Mutations at the interface of a minibinder with a Brevibacillus maturase

The site on this Brevibacillus maturase posed a problem of mixed chemistry. Its largely helical surface set leucines and aromatic rings among glutamates, lysine and arginines, so a binder had to cover nonpolar side chains while accommodating charges of both signs. All structures and binding effects described here were computed, and none was measured.

The target sequence, possibly a single domain of the protein, was: MERDGQAAKGEQELLRLYILFGLLFRAVMADWERMRQVPLKLSYHWLFEELSRWAERQHHRLRRHLRQRGCVLLSARREQGVYVVQYRLRGYVREAVYFIEVLRAECQELVRLWIMQQHVLRQDPGAMGPERHARQIGREEEGEKAT

The starting design, a 94-residue minibinder, was: MSEEEERILERIKRMSEEERERLIERLVRQLREQEEVVARFRERPEEREYAEFLDAAVVRGRRILRRLLRESPGERPRRIIRRYLRRFRRRRRR

Each mutant was made from, and compared with, the best design up to that point, called the working design. All mutations were in the binder.

E33Q outperformed the starting design in silico. Glu33, in the binder's second helix, had rested against target Lys9 and formed a salt bridge with it. Gln33 still lay against Lys9 but exchanged the salt bridge for hydrogen bonds to target Gln12 and Glu13. An amide can donate hydrogen bonds as well as accept them, which probably suited a position beside an acidic residue. Binder Arg60 also gained contact with target Glu106. This mutant became the working design.

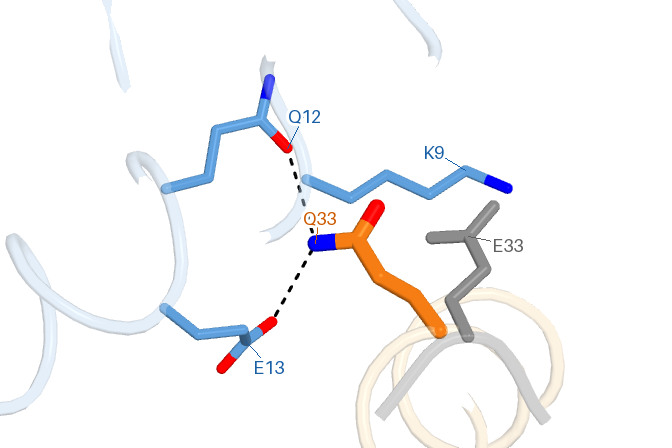
E33Q, with the old side chain in gray, the new one in orange, and target Lys9, Gln12 and Glu13 in blue. Each close-up shows one of several predicted models, with close polar atoms joined by dashes; the text follows the consensus of the predictions, so the two can differ.

I8V left the prediction about level and was not kept. In the first helix, valine touched target Glu101 and Val102 just as isoleucine had, suggesting that the extra carbon added little.

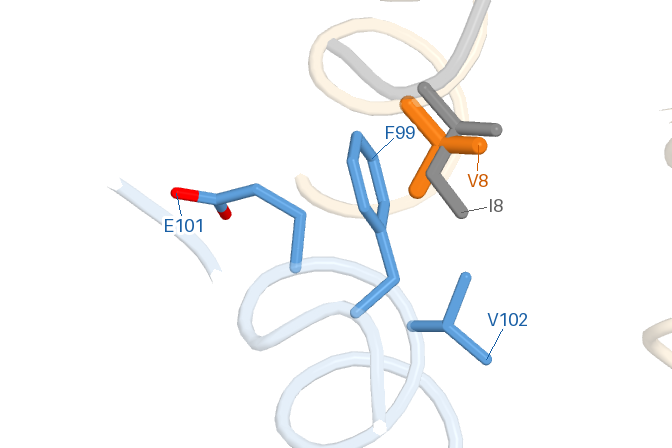
I8V beside target Phe99, Glu101 and Val102.

E36D with E47N came out far behind in the prediction and was discarded. Binder Glu36, in the second helix, had formed a salt bridge with target Lys9, while Glu47, in the loop that followed, had paired with target Arg69 and hydrogen-bonded to His65. Both side chains were shortened and one lost its charge, but the mutant could not be placed reliably on the target, and neither mutation could be singled out.

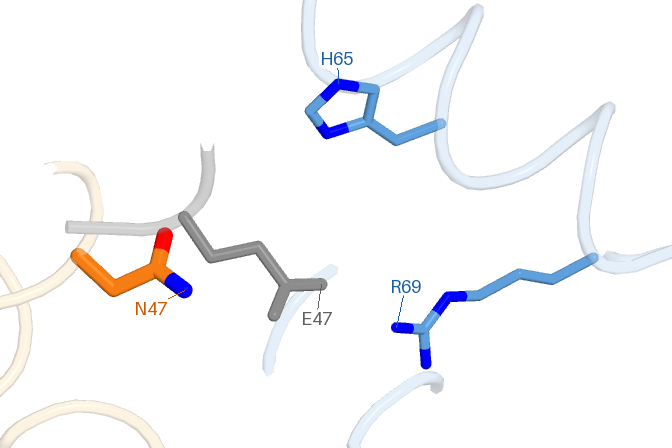
E47N with target His65 and Arg69.

R11K with Y50T also underperformed heavily in silico and was dropped. Arg11 of the first helix had made a salt bridge with target Glu101. Tyr50 of the third had lain among target Leu14, Leu17, Arg61, Leu62 and His65, with a hydrogen bond to Arg61. A short, branched threonine might have fitted there poorly, but the model gave no dependable complex, and the lysine could have contributed.

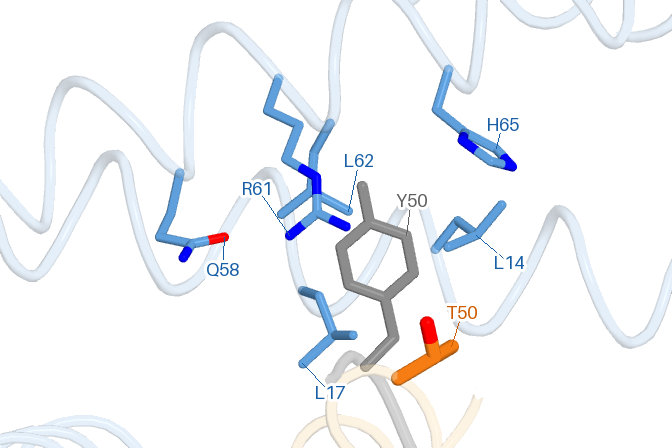
Y50T, laid onto the earlier design's pose, with target Leu14, Leu17, Arg61, Leu62 and His65.

V38A with S72G was expected to enhance affinity, and both mutations entered the working design. Neither position 38, in the second helix, nor position 72, in a loop, touched the target consistently before or after. Elsewhere, binder Gln30 gained hydrogen bonds to target Arg16 and Glu106, and Gln33 settled against target Glu13 while Gln34 lost hold of it. A small adjustment of the binder's fold was conceivable, but the contacts did not show how the gain arose or which mutation supplied it.

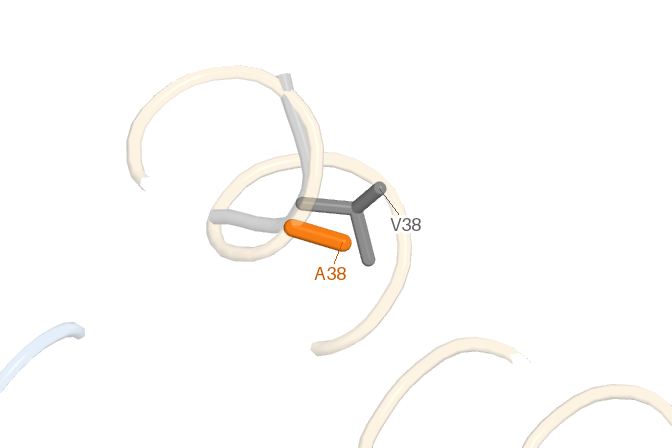
V38A, with no target residue near enough to be drawn.

E46I made no clear difference by the score and was set aside. Glu46, in the loop before the third helix, had made a backbone hydrogen bond to target Arg61, whereas isoleucine only grazed Arg61 and His65. That bond appeared dispensable.

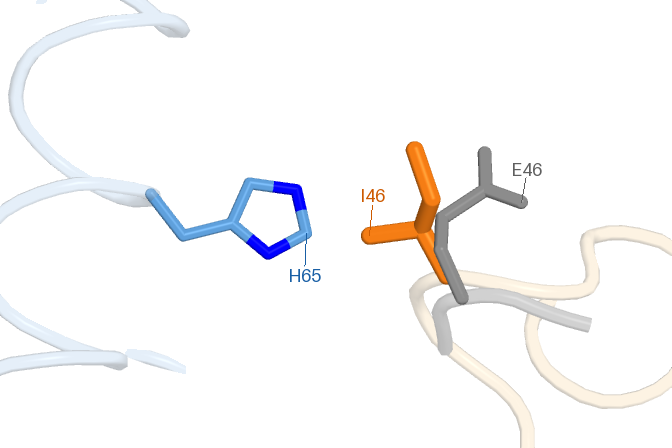
E46I near target His65.

Combining E47R with R63E was expected to reduce affinity sharply, and the pair was rejected. Binder Glu47 had paired with target Arg69, and Arg63, in the third helix, had brushed target Glu109. Each reversal could have brought like charges together. With no trustworthy bound arrangement, however, repulsion remained an inference and could not be assigned to either position.

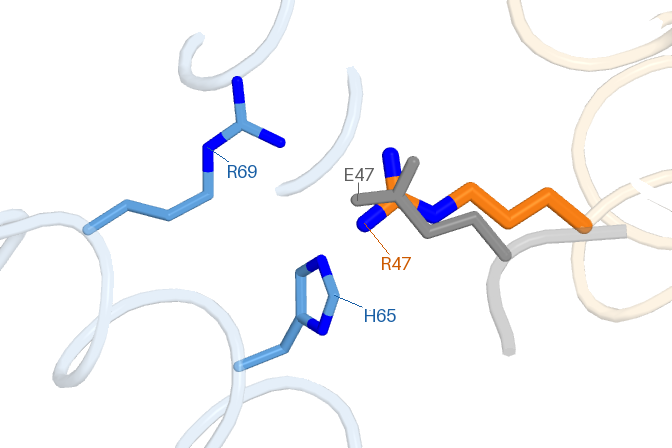
E47R with target His65 and Arg69.

A57L came out ahead in the prediction and was carried forward. Ala57, in the third helix, had reached only target Glu106. Leucine kept that contact and extended to target Leu20 and Leu110, probably filling nonpolar space that a methyl group had left open. Binder Gln34 also recovered its hydrogen bond to target Glu13, and Glu49 formed one with target Gln58.

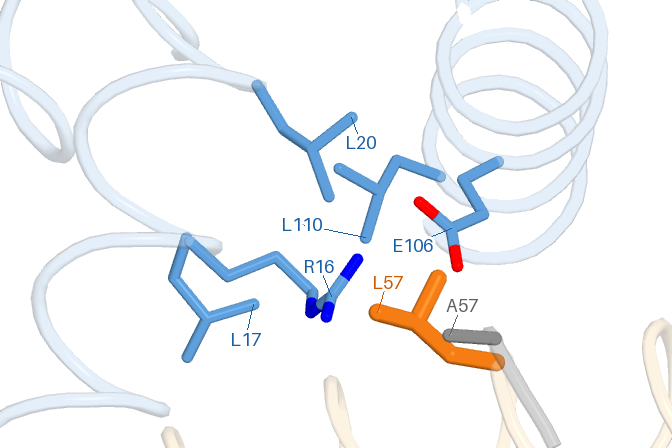
A57L among target Leu17, Leu20, Glu106 and Leu110.

F41W performed on a par with the working design in silico and was not adopted. Phe41, in the second helix, had leaned on target Leu14, and the larger indole spread to Gly10, Glu13 and Leu17 as well. There was evidently room for it, but wider contact brought no predicted benefit.

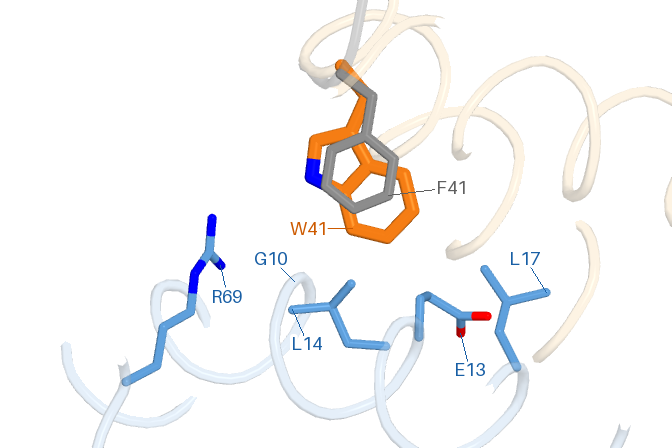
F41W, with the old binder laid onto the new pose, beside target Gly10, Glu13, Leu14 and Leu17.

F53M was neither superior nor inferior by the score, so phenylalanine stayed. Phe53, in the third helix, had nestled among target Leu17, Phe21, Trp54, Gln58, Leu110 and Leu113. Methionine reached all but Trp54, although binder Leu57 lost touch with target Leu20. A flexible nonpolar chain seemed able to stand in for the ring.

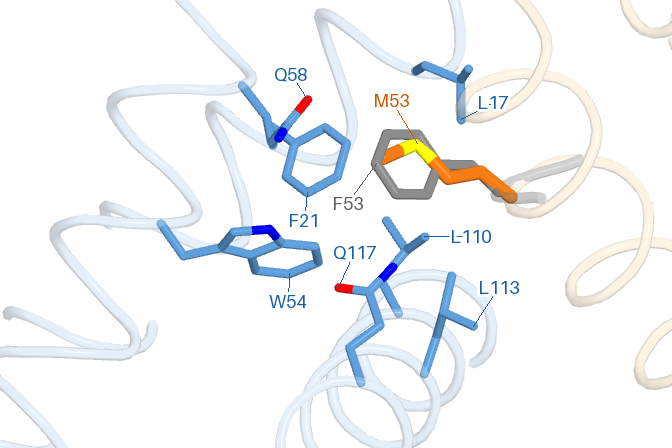
F53M among target Leu17, Phe21, Trp54, Leu110 and Leu113.

E4Q was expected to leave affinity essentially unchanged and was not retained. Glu4, in the first helix, had lain against target Ala105 and Gln108, and glutamine kept only the latter. The glutamate had formed no salt bridge, which may explain why its charge mattered little.

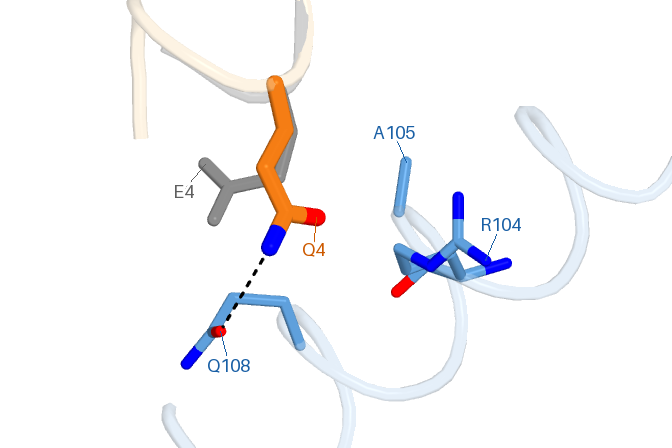
E4Q near target Arg104, Ala105 and Gln108.

L54I roughly tied with the working design in silico and was passed over. Leu54, in the third helix, had touched target Glu13 and Leu17, whereas isoleucine met only Leu17. Either isomer apparently covered that leucine adequately.

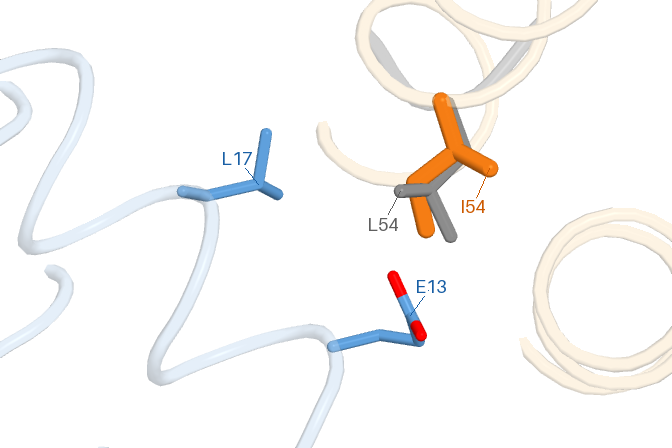
L54I with target Glu13 and Leu17.

E47L came out about even in the prediction and was not kept. Leucine gave up the loop's salt bridge to target Arg69 and made only glancing contact with it. Losing that bridge alone was therefore unlikely to explain the large setbacks of the double mutants carrying Asn47 or Arg47.

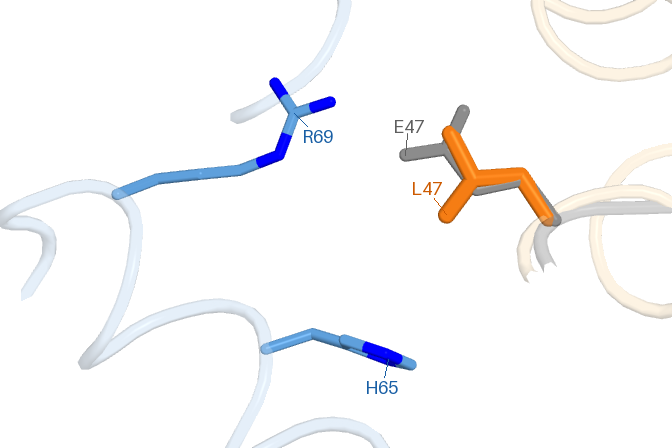
E47L with target His65 and Arg69.

With E52I, expected affinity hardly moved, and the working design stood. Glu52, in the third helix, had only skirted target Leu113 and Gln117. Isoleucine made firmer contact with Leu113, but binder Glu49 lost its hydrogen bond to target Gln58, and the changes may have offset each other.

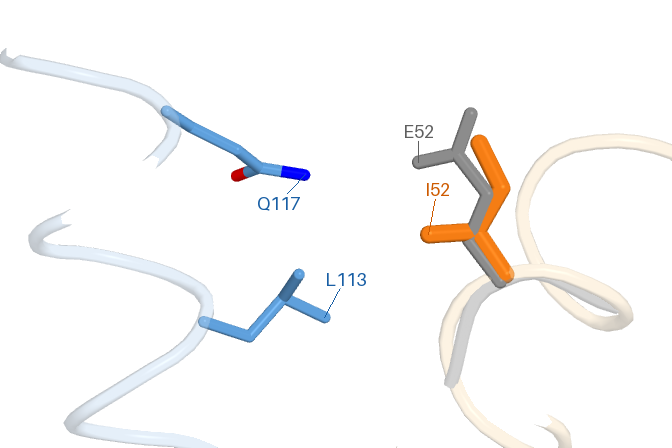
E52I beside target Leu113 and Gln117.

Y50N was about equal to the working design by the score and was not taken up. Asparagine preserved the tyrosine's contacts with target Leu14 and Leu17 and a hydrogen bond to Arg61, while giving up Leu62 and His65. The aromatic ring was thus not essential in the model, and small size alone could not account for the result with Thr50.

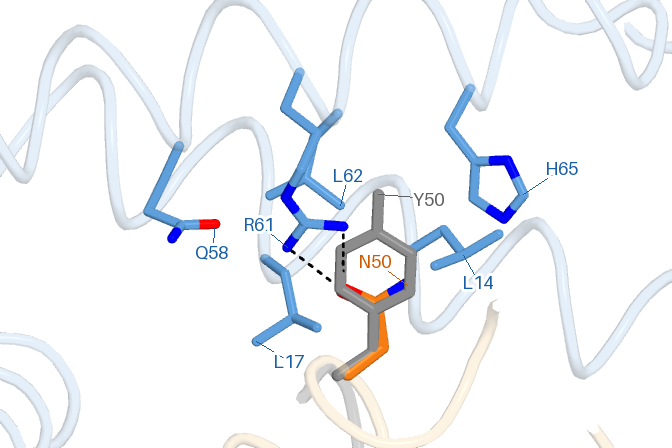
Y50N among target Leu14, Leu17, Arg61, Leu62 and His65.

Y50R was far inferior by the score and was discarded. Where tyrosine had lain against the target's leucines and hydrogen-bonded to its Arg61 and His65, the arginine mutant yielded no credible complex. A long, positively charged side chain was probably ill suited to a partly nonpolar pocket bordered by target Arg61, which neutral tyrosine and asparagine could both engage.

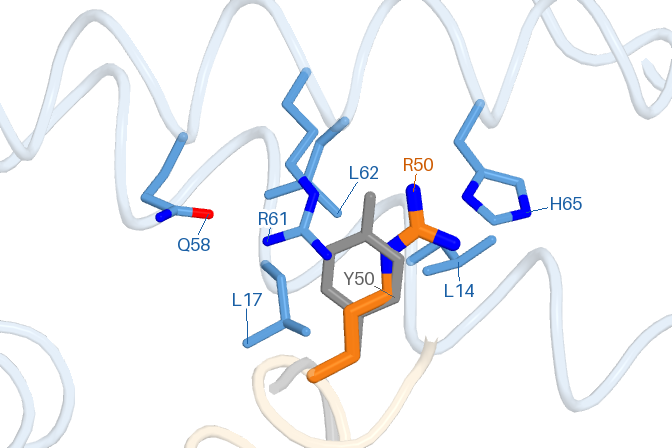
Y50R, laid onto the earlier design's pose, with target Leu14, Leu17, Arg61, Leu62 and His65.

Q30D produced no appreciable shift in the prediction and was not adopted. Gln30, in the second helix, had hydrogen-bonded to target Arg16 and Glu106. Aspartate formed a salt bridge with Arg16 but no longer bonded to Glu106, and binder Gln34 let go of target Glu13. The new ion pair seemed only to balance these losses.

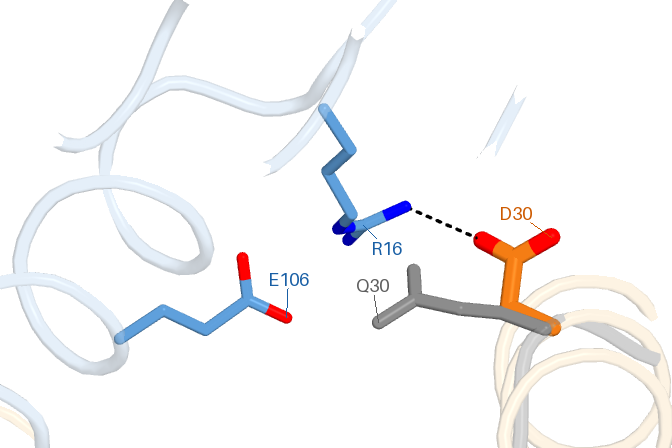
Q30D with target Arg16 and Glu106.

The best design overall carried E33Q, V38A, A57L and S72G. It far outperformed the starting design in silico, and its interface was predicted with confidence.

Its sequence was: MSEEEERILERIKRMSEEERERLIERLVRQLRQQEEVAARFRERPEEREYAEFLDALVVRGRRILRRLLREGPGERPRRIIRRYLRRFRRRRRR

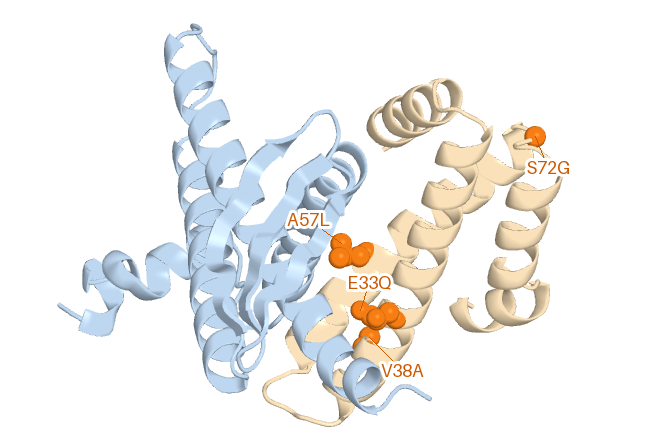
The final complex, with the target in pale blue, the binder in pale orange and the side chains that differ from the start as orange spheres.

Taken together, the predictions favored a nonpolar core on the binder's third helix: leucine at 57 to reach target Leu20 and Leu110, phenylalanine or methionine at 53 against target Phe21 and Leu113, and leucine or isoleucine at 54 over target Leu17. Binder position 50 accepted tyrosine or asparagine, both neutral and able to hydrogen-bond to target Arg61. On the second helix, glutamine was preferred to glutamate at 33, beside target Gln12 and Glu13, while Val37 and an aromatic residue at 41 covered the target's surface around Gly10 and Leu14. Ala38 and Gly72 were favored as a pair, for unclear reasons.

Extra nonpolar contact at binder positions 41 and 52 earned no predicted gain, and the salt bridge from 47 was dispensable. The predictions argued strongly against arginine at 50 and against the pairs E36D with E47N, R11K with Y50T, and E47R with R63E, although no single member of those pairs was shown to be responsible.